# Reading a minibinder interface on acyl-CoA thioester hydrolase

The starting design was a 78-residue minibinder that paired its first strand with a strand of acyl-CoA thioester hydrolase and laid a long helix across the neighbouring surface. All structures and binding effects here are computed estimates that only experiments could confirm.

Target: MGTYTADIDVRFRDIDAMGHVNNAVYATYIEQARTRYFRDVLDADISRASTVLASISIDFRRPVELADGEVTVTVDVADLGRSSATMTHEVRVGDAVAAEAEATLVSLDPDTGEPAPIPEEHRAGMESYHDL

Starting binder: SEDEPIMSVEFDIVIRQERDENGDGYLLPPTIEMEGKPVSGPYKESFEEIKEVLKEQAKRDLERIAEEMNERRRRRRR

Co-folded model of the target and the binder:
């Protein structure tokens, strides 16, 4: 189907003394996009999802400024394991890539807290959305 | 892009979540350790700020999950 995207406003409070979005705020944009993805693609209330972030890497390529107005954050799935999903993200201003990220999330059993298979309906949703 | 990024960071999130004395639930708040390093780039302050944001995100997620697990255990005991 395609790449999931979320448009996120750049807010004055995101801006550091140098006039740029603080690098740590990029992680917040990525989290917001992933939350919207779960709701929109998986019909999953993130407050009830038993999924945790196990690792993340972020490459920063360009500053973002208040005048840019908004960023578009992509969500793609690079790999689906039994209990894990590796997602990739781009933080974009128009066509320009300001940052790229790779995040691995692990599904947990809500009764034991141990890693457990991704719920079948969530796996099917991701596979269907991204033509996996 | 093949271009060198201005800055790169990597983090692994290590969770130490202990059960209560009776094994009935999880102690709150959870203990979160993060292991990471700047991969490239010039500045220590940005790395630490990113680390703290990610740590708080992970903490919120783990607290929510642990509270759900504790609630499930409480319901079964009834």
């Amino acid at each position: 189907m395609g790449t999931y995207t979320a448009d996120i406003d750049v807010r004055f409070r995101d801006i550091d003394a140098m006039g740029h979005v603080n690098n740590a705020v990029y992680a917040t944009y990525i989290e917001q996009a992933r939350t919207r993805y779960f709701r929109d693609v998986l019909d999953a209330d993130i407050s009830r999802a038993s999924t945790v972030l196990a690792s993340i890497s972020i490459d920063f390529r360009r500053p973002v400024e208040l005048a840019d107005g908004e960023v578009t954050v992509t969500v793609d799935v690079a790999d689906l394991g039994r209990s894990s999903a590796t997602m990739t993200h781009e933080v974009r201003v128009g066509d320009a890539v300001a940052a790229e990220a790779e995040a691995t999330l692990v599904s947990l059993d809500p009764d034991t807290g141990e890693p457990a298979p991704i719920p079948e309906e969530h796996r099917a949703g991701m596979e269907s959305y991204h033509d996996l | 892009s093949e271009d060198e990024p201005i800055m790169s960071v990597e983090f692994d999130i290590v969770i130490r979540q202990e059960r209560d004395e009776n094994g009935d639930g999880y102690l709150l708040p959870p203990t979160i350790e993060m292991e990471g390093k700047p991969v490239s780039g010039p500045y220590k302050e940005s790395f630490e700020e990113i680390k703290e944001v990610l740590k708080e995100q992970a903490k919120r997620d783990l607290e929510r999950i642990a509270e759900e697990m504790n609630e499930r255990r409480r319901r079964r005991r009834r």

The strand made backbone hydrogen bonds to target A54, I56, I58 and F60, while the helix ran from target N22 past E31 to the loop around D111. Below, residues belong to the binder unless marked as the target's.

## The paired strand and the helix beside it

The first variant was M7N+R72F. M7 lay against target F60, and R72 touched target P110 and formed a salt bridge with D111. The prediction, in summary: a neutral change. N7 kept only its backbone bond and F72 rested on target D111, so neither original side chain seemed essential. The starting design stayed in place.

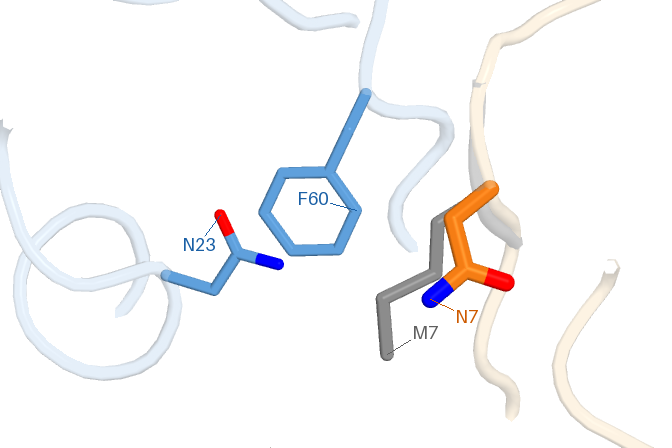
M7N near target N23 and F60, with the old side chain gray, the new one orange and target residues blue. Dashes in these pictures mark polar contacts in a single prediction; the text follows the consensus of the predictions, so the two can differ.

S8W+F11L replaced a serine hydrogen-bonded to target D59 and a ring packed against target I56. Binding dropped sharply, per the model. W8 touched target D59 without the hydrogen bond, and L11 retained only backbone pairing. Either loss could have contributed.

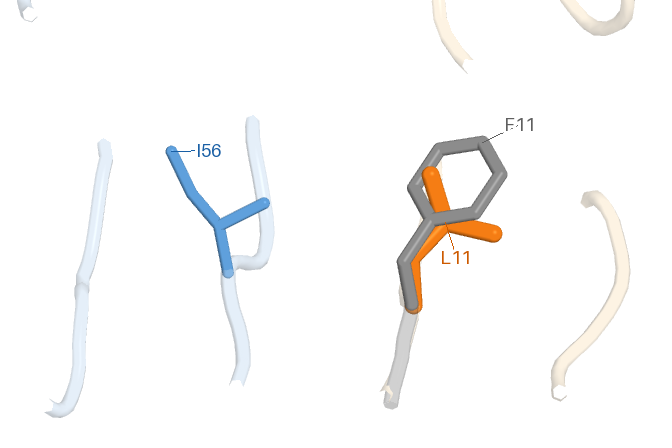
F11L beside target I56.

V53L+R72H altered the valine on target A24 and the arginine at target P110 and D111. For predicted binding, the pair was harmful. L53 shifted to target A27, and H72 traded the salt bridge for a hydrogen bond. Since that bridge had seemed dispensable earlier, the bulkier leucine was the likelier cause.

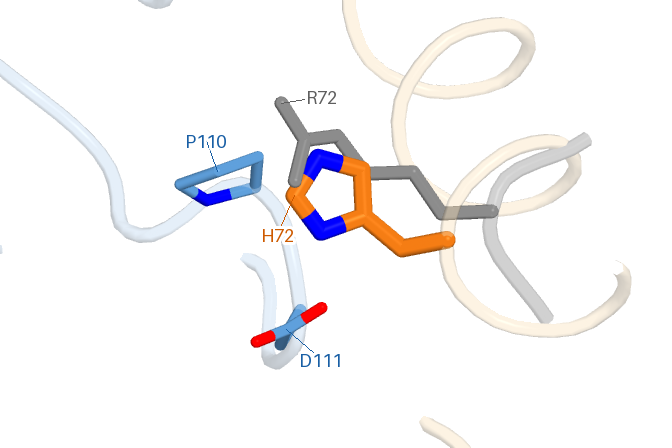
R72H with target P110 and D111.

I6L+E10D+I65V changed residues touching target R61, S57 and S50, respectively. Introduced into the binder, these mutations conserved the computed affinity. All three contacts survived and V65 also reached target L108, consistent with conservative swaps.

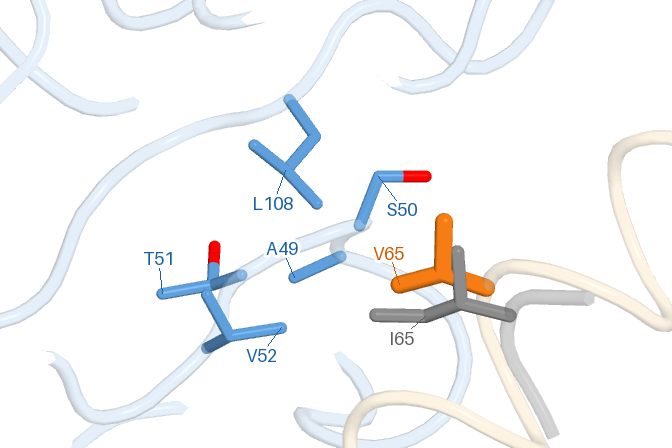
I65V among target A49 to V52 and L108.

In V9L+I13V+R19A, the original residues contacted target I58, target L53 and A54, and the backbone of target T112, respectively. By the model's reckoning, this was a weaker binder than the best design so far. L9 packed against target F60 instead of I58, V13 kept its partners, and A19 lost contact. Altered strand packing or the missing hydrogen bond may have been responsible.

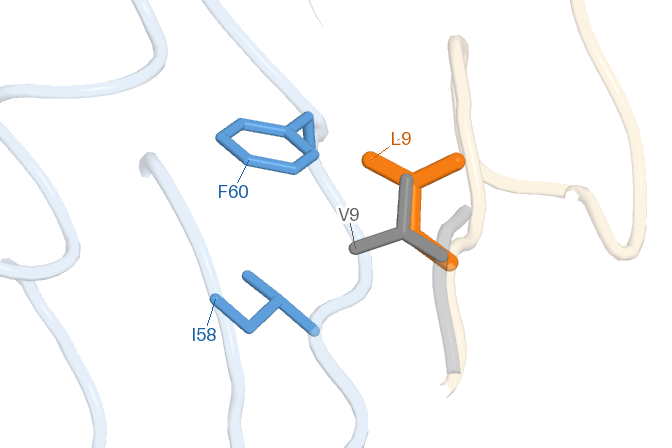
V9L beside target I58 and F60.

E10D+F11I+Q17V involved E10 on target S57, F11 on target I56, and Q17, which had no steady partner. The predicted net effect was neutral. D10 kept its contact, I11 held only the backbone bond, and V17 met target G113, perhaps offsetting the lost packing.

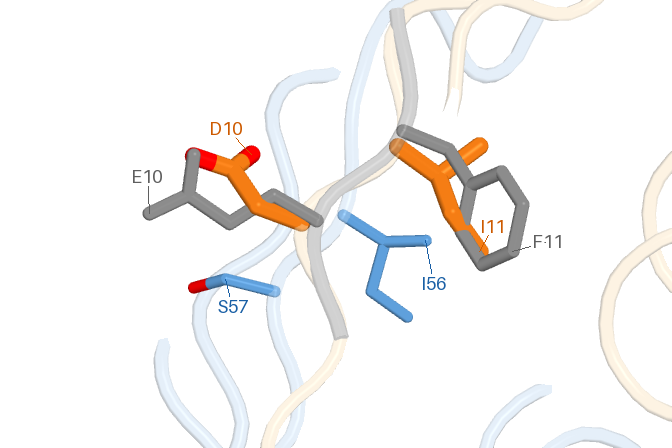
F11I and E10D with target I56 and S57.

V9T+I65D replaced the side chains resting on target I58 and S50. Modelled binding fell steeply, and the variant could not be placed reliably on the target. There were no contacts to interpret, though burying a hydroxyl and a charge at formerly hydrophobic sites would plausibly be costly.

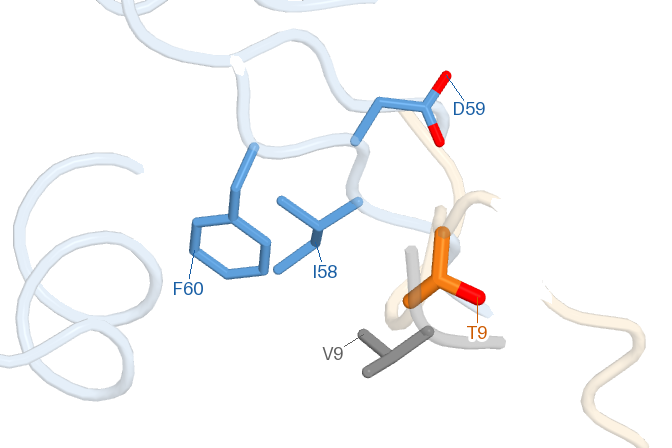
V9T laid onto the earlier design's pose, near target I58, D59 and F60.

## The pocket at target F60 and the outer loops

M7L+G25P+E68L changed the methionine on target F60 and two residues without stable target contacts. For binding, the combination was predicted to be beneficial, and it became the best design so far. L7 retained both contacts with target F60, P25 met target T112, and L68 lay against target R48 and S50. Q17 also gained a hydrogen bond to target E114. Added nonpolar contact with the loops may have helped, but no single mutation could be credited.

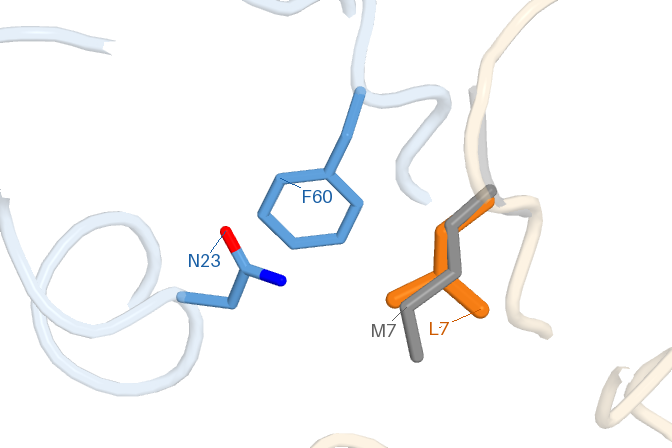
M7L near target N23 and F60.

On that new background came E10I+E49Q+I65K. E10 had touched target S57, E49 had hydrogen-bonded to target N22, and I65 had sat on target S50. The expected affinity was severely compromised. Those contacts persisted, but K65 bonded to the backbone of target A49 and T51, while R64 lost its bonds to target I46 and A49. The lysine may have competed with its neighbour, and both variants with a charge at 65 had now fared badly.

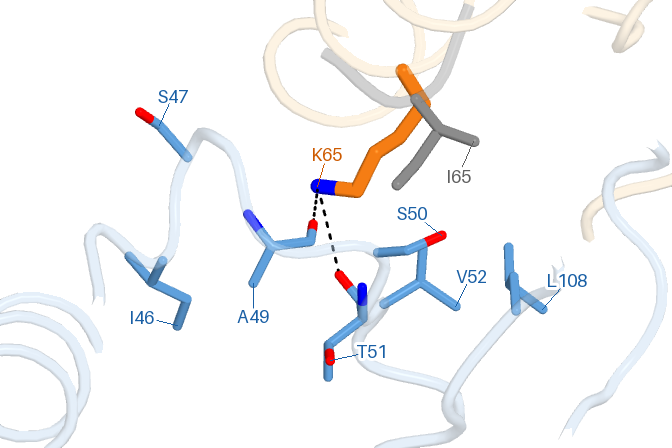
I65K among target I46, S47, A49 to V52 and L108.

E2H+D12A+E49D combined two marginal sites, E2 near target R61 and D12 near target A54 and S55, with the glutamate bonded to target N22. The model judged it as good a binder as the best design so far. H2 and A12 stayed peripheral, and the shorter D49 lost the hydrogen bond, which apparently mattered little. These mutations were not kept.

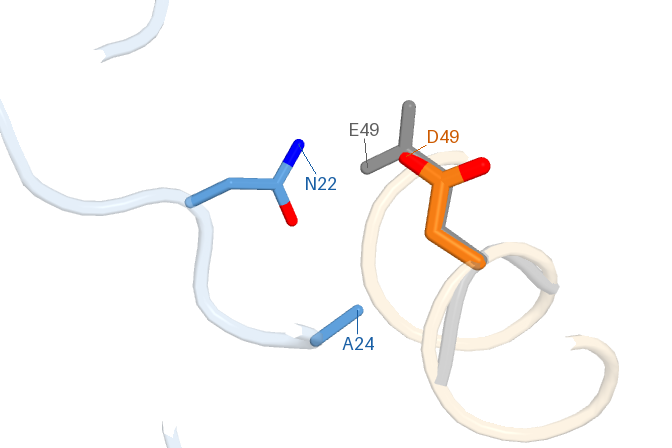
E49D near target N22 and A24.

L7F+Q17Y+I50L changed L7 on target F60, Q17 at target E114, and I50 among target N23, A24 and F60. The computed result was a setback. All three kept their partners, and Y17 added packing against target E114. Elsewhere, I13 lost touch with target S55 and E71 lost a salt bridge to target R48, but the contacts offered no clear explanation.

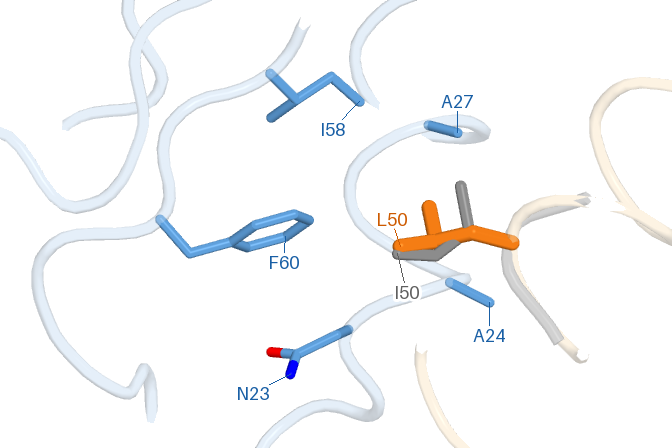
I50L among target N23, A24, A27, I58 and F60.

## The strand along target I56

Next was F11V+Q17V. In this background F11 made only its backbone bond to target I56, while Q17 bonded to target E114. Binding rose, per the model, making this the best design so far. V11 packed against target I56 and V17 against target G113, while I65 gained target V52 and L68 gained target P110. Valine's preference for strands may have helped. The earlier neutral variant also carried Q17V, alongside F11I and E10D, so exact size at 11 or the background probably mattered too.

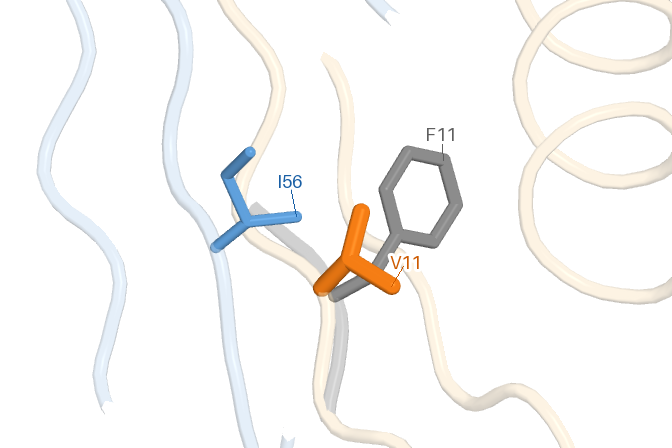
F11V beside target I56.

With both valines carried forward, E10D+R78Q changed a residue that grazed target I56 and S57 and a terminal one with no steady contact. For modelled binding, it was inconsequential and was not retained. Neither replacement gained a partner, suggesting little role in the interface.

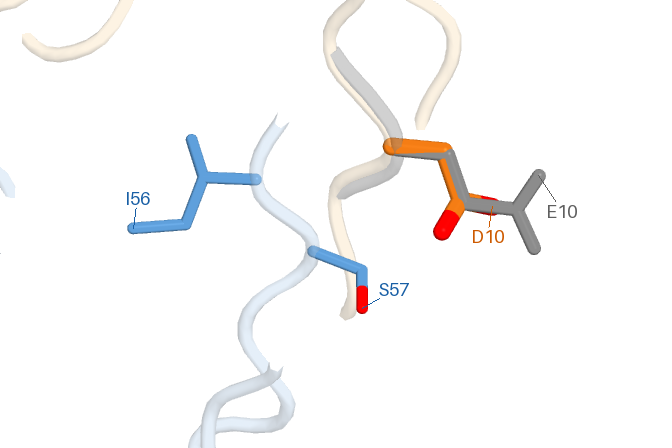
E10D near target I56 and S57.

## The helix face and the strand ends

E49Q+I50F+Q57H altered E49 at target N22, I50 at target N23, A24 and F60, and Q57, which hydrogen-bonded to target E31 and the A27 backbone. Together they compromised the predicted affinity. Q49 kept its bond, F50 exchanged target N23 for A27 and I58, and H57 packed without either hydrogen bond. Crowding at 50 or the lost bonds at 57 could explain the drop.

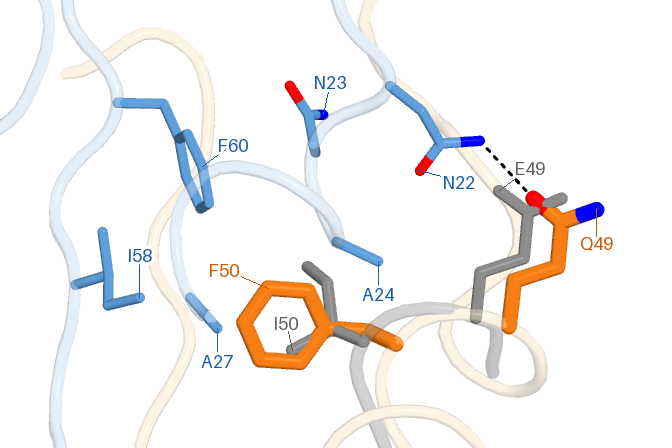
I50F and E49Q with target N22, N23, A24, A27, I58 and F60.

R19K+I65V replaced an arginine brushing target T112 and the isoleucine on target S50 and V52. By the model's estimate, it matched the best design so far without displacing it. K19 had no stable partner, and V65 swapped target V52 for L108, again suggesting that a smaller hydrophobic residue sufficed.

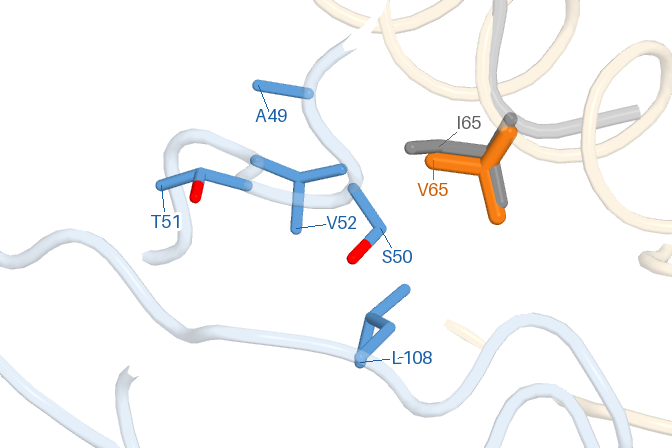
I65V beside target A49 to V52 and L108.

In K51R+L54I+K55R, only L54 had a steady partner, target I56. In summary, the predicted change was neutral, and it was not adopted. I54 only skimmed target A27 and I56, and neither arginine engaged, so close packing at 54 seemed dispensable.

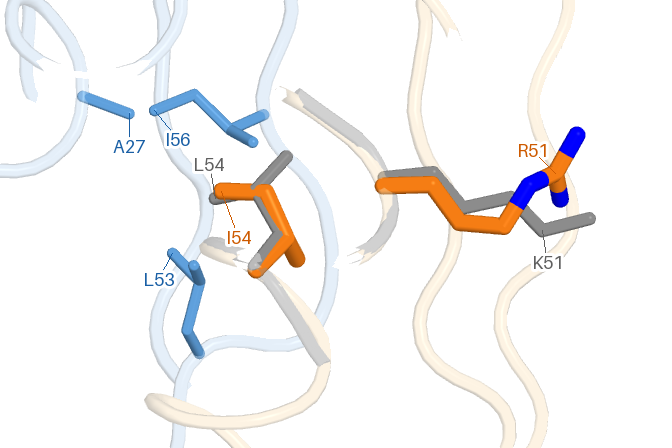
L54I and K51R with target A27, L53 and I56.

I6Y+I50V changed I6, which paired with target F60 and leaned on R61, and I50 in its pocket of target N23, A24 and F60. For binding, the pair was computed to be harmful. Y6 added contacts, including a hydrogen bond to target N23, but V50 no longer reached target F60. That gap may have outweighed the additions, although the tyrosine could itself have been unfavorable.

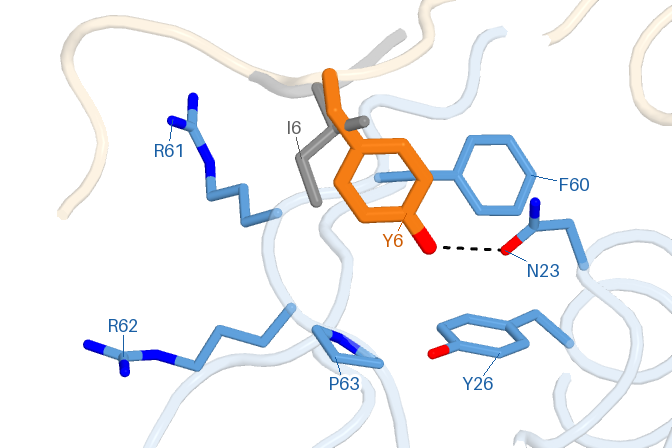
I6Y among target N23, Y26 and F60 to P63.

## What this target wants

The best design overall carried M7L+F11V+Q17V+G25P+E68L. It was predicted to bind far better than the start, with a confidently modelled interface.

Final binder: SEDEPILSVEVDIVIRVERDENGDPYLLPPTIEMEGKPVSGPYKESFEEIKEVLKEQAKRDLERIAELMNERRRRRRR

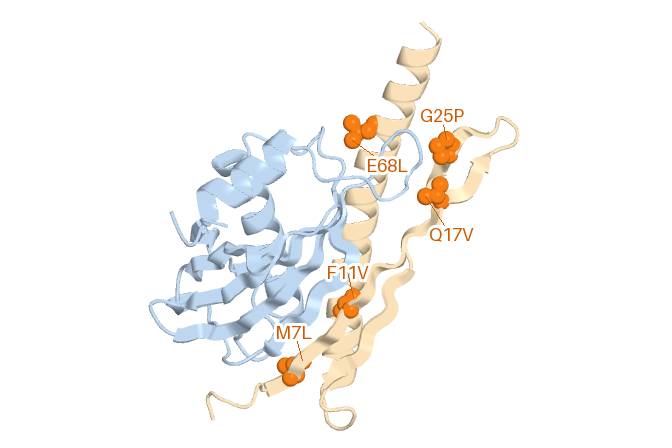
The final complex, with the target pale blue, the binder pale orange and side chains that differ from the start as orange spheres.

The predictions favored a strand paired along target A54 to F60 and carrying modest aliphatic side chains: L7, V9, V11 and I13. They also favored nonpolar contact with the target's loops through V17, P25 and L68, although these arrived in combination with other mutations.

On the helix, the preferred arrangement had isoleucine at 50, Q57 and R60 as polar partners for target E31, R64 bonded to the target backbone, and isoleucine or valine at 65. Positions 10, 49 and 72 tolerated some change.

The clearest things to avoid were a charge at 65 and the S8W+F11L pair. Every variant that replaced V9 or I50 also lost predicted affinity, always with other mutations present. Extra contacts from a bulkier side chain were no guarantee of a better prediction.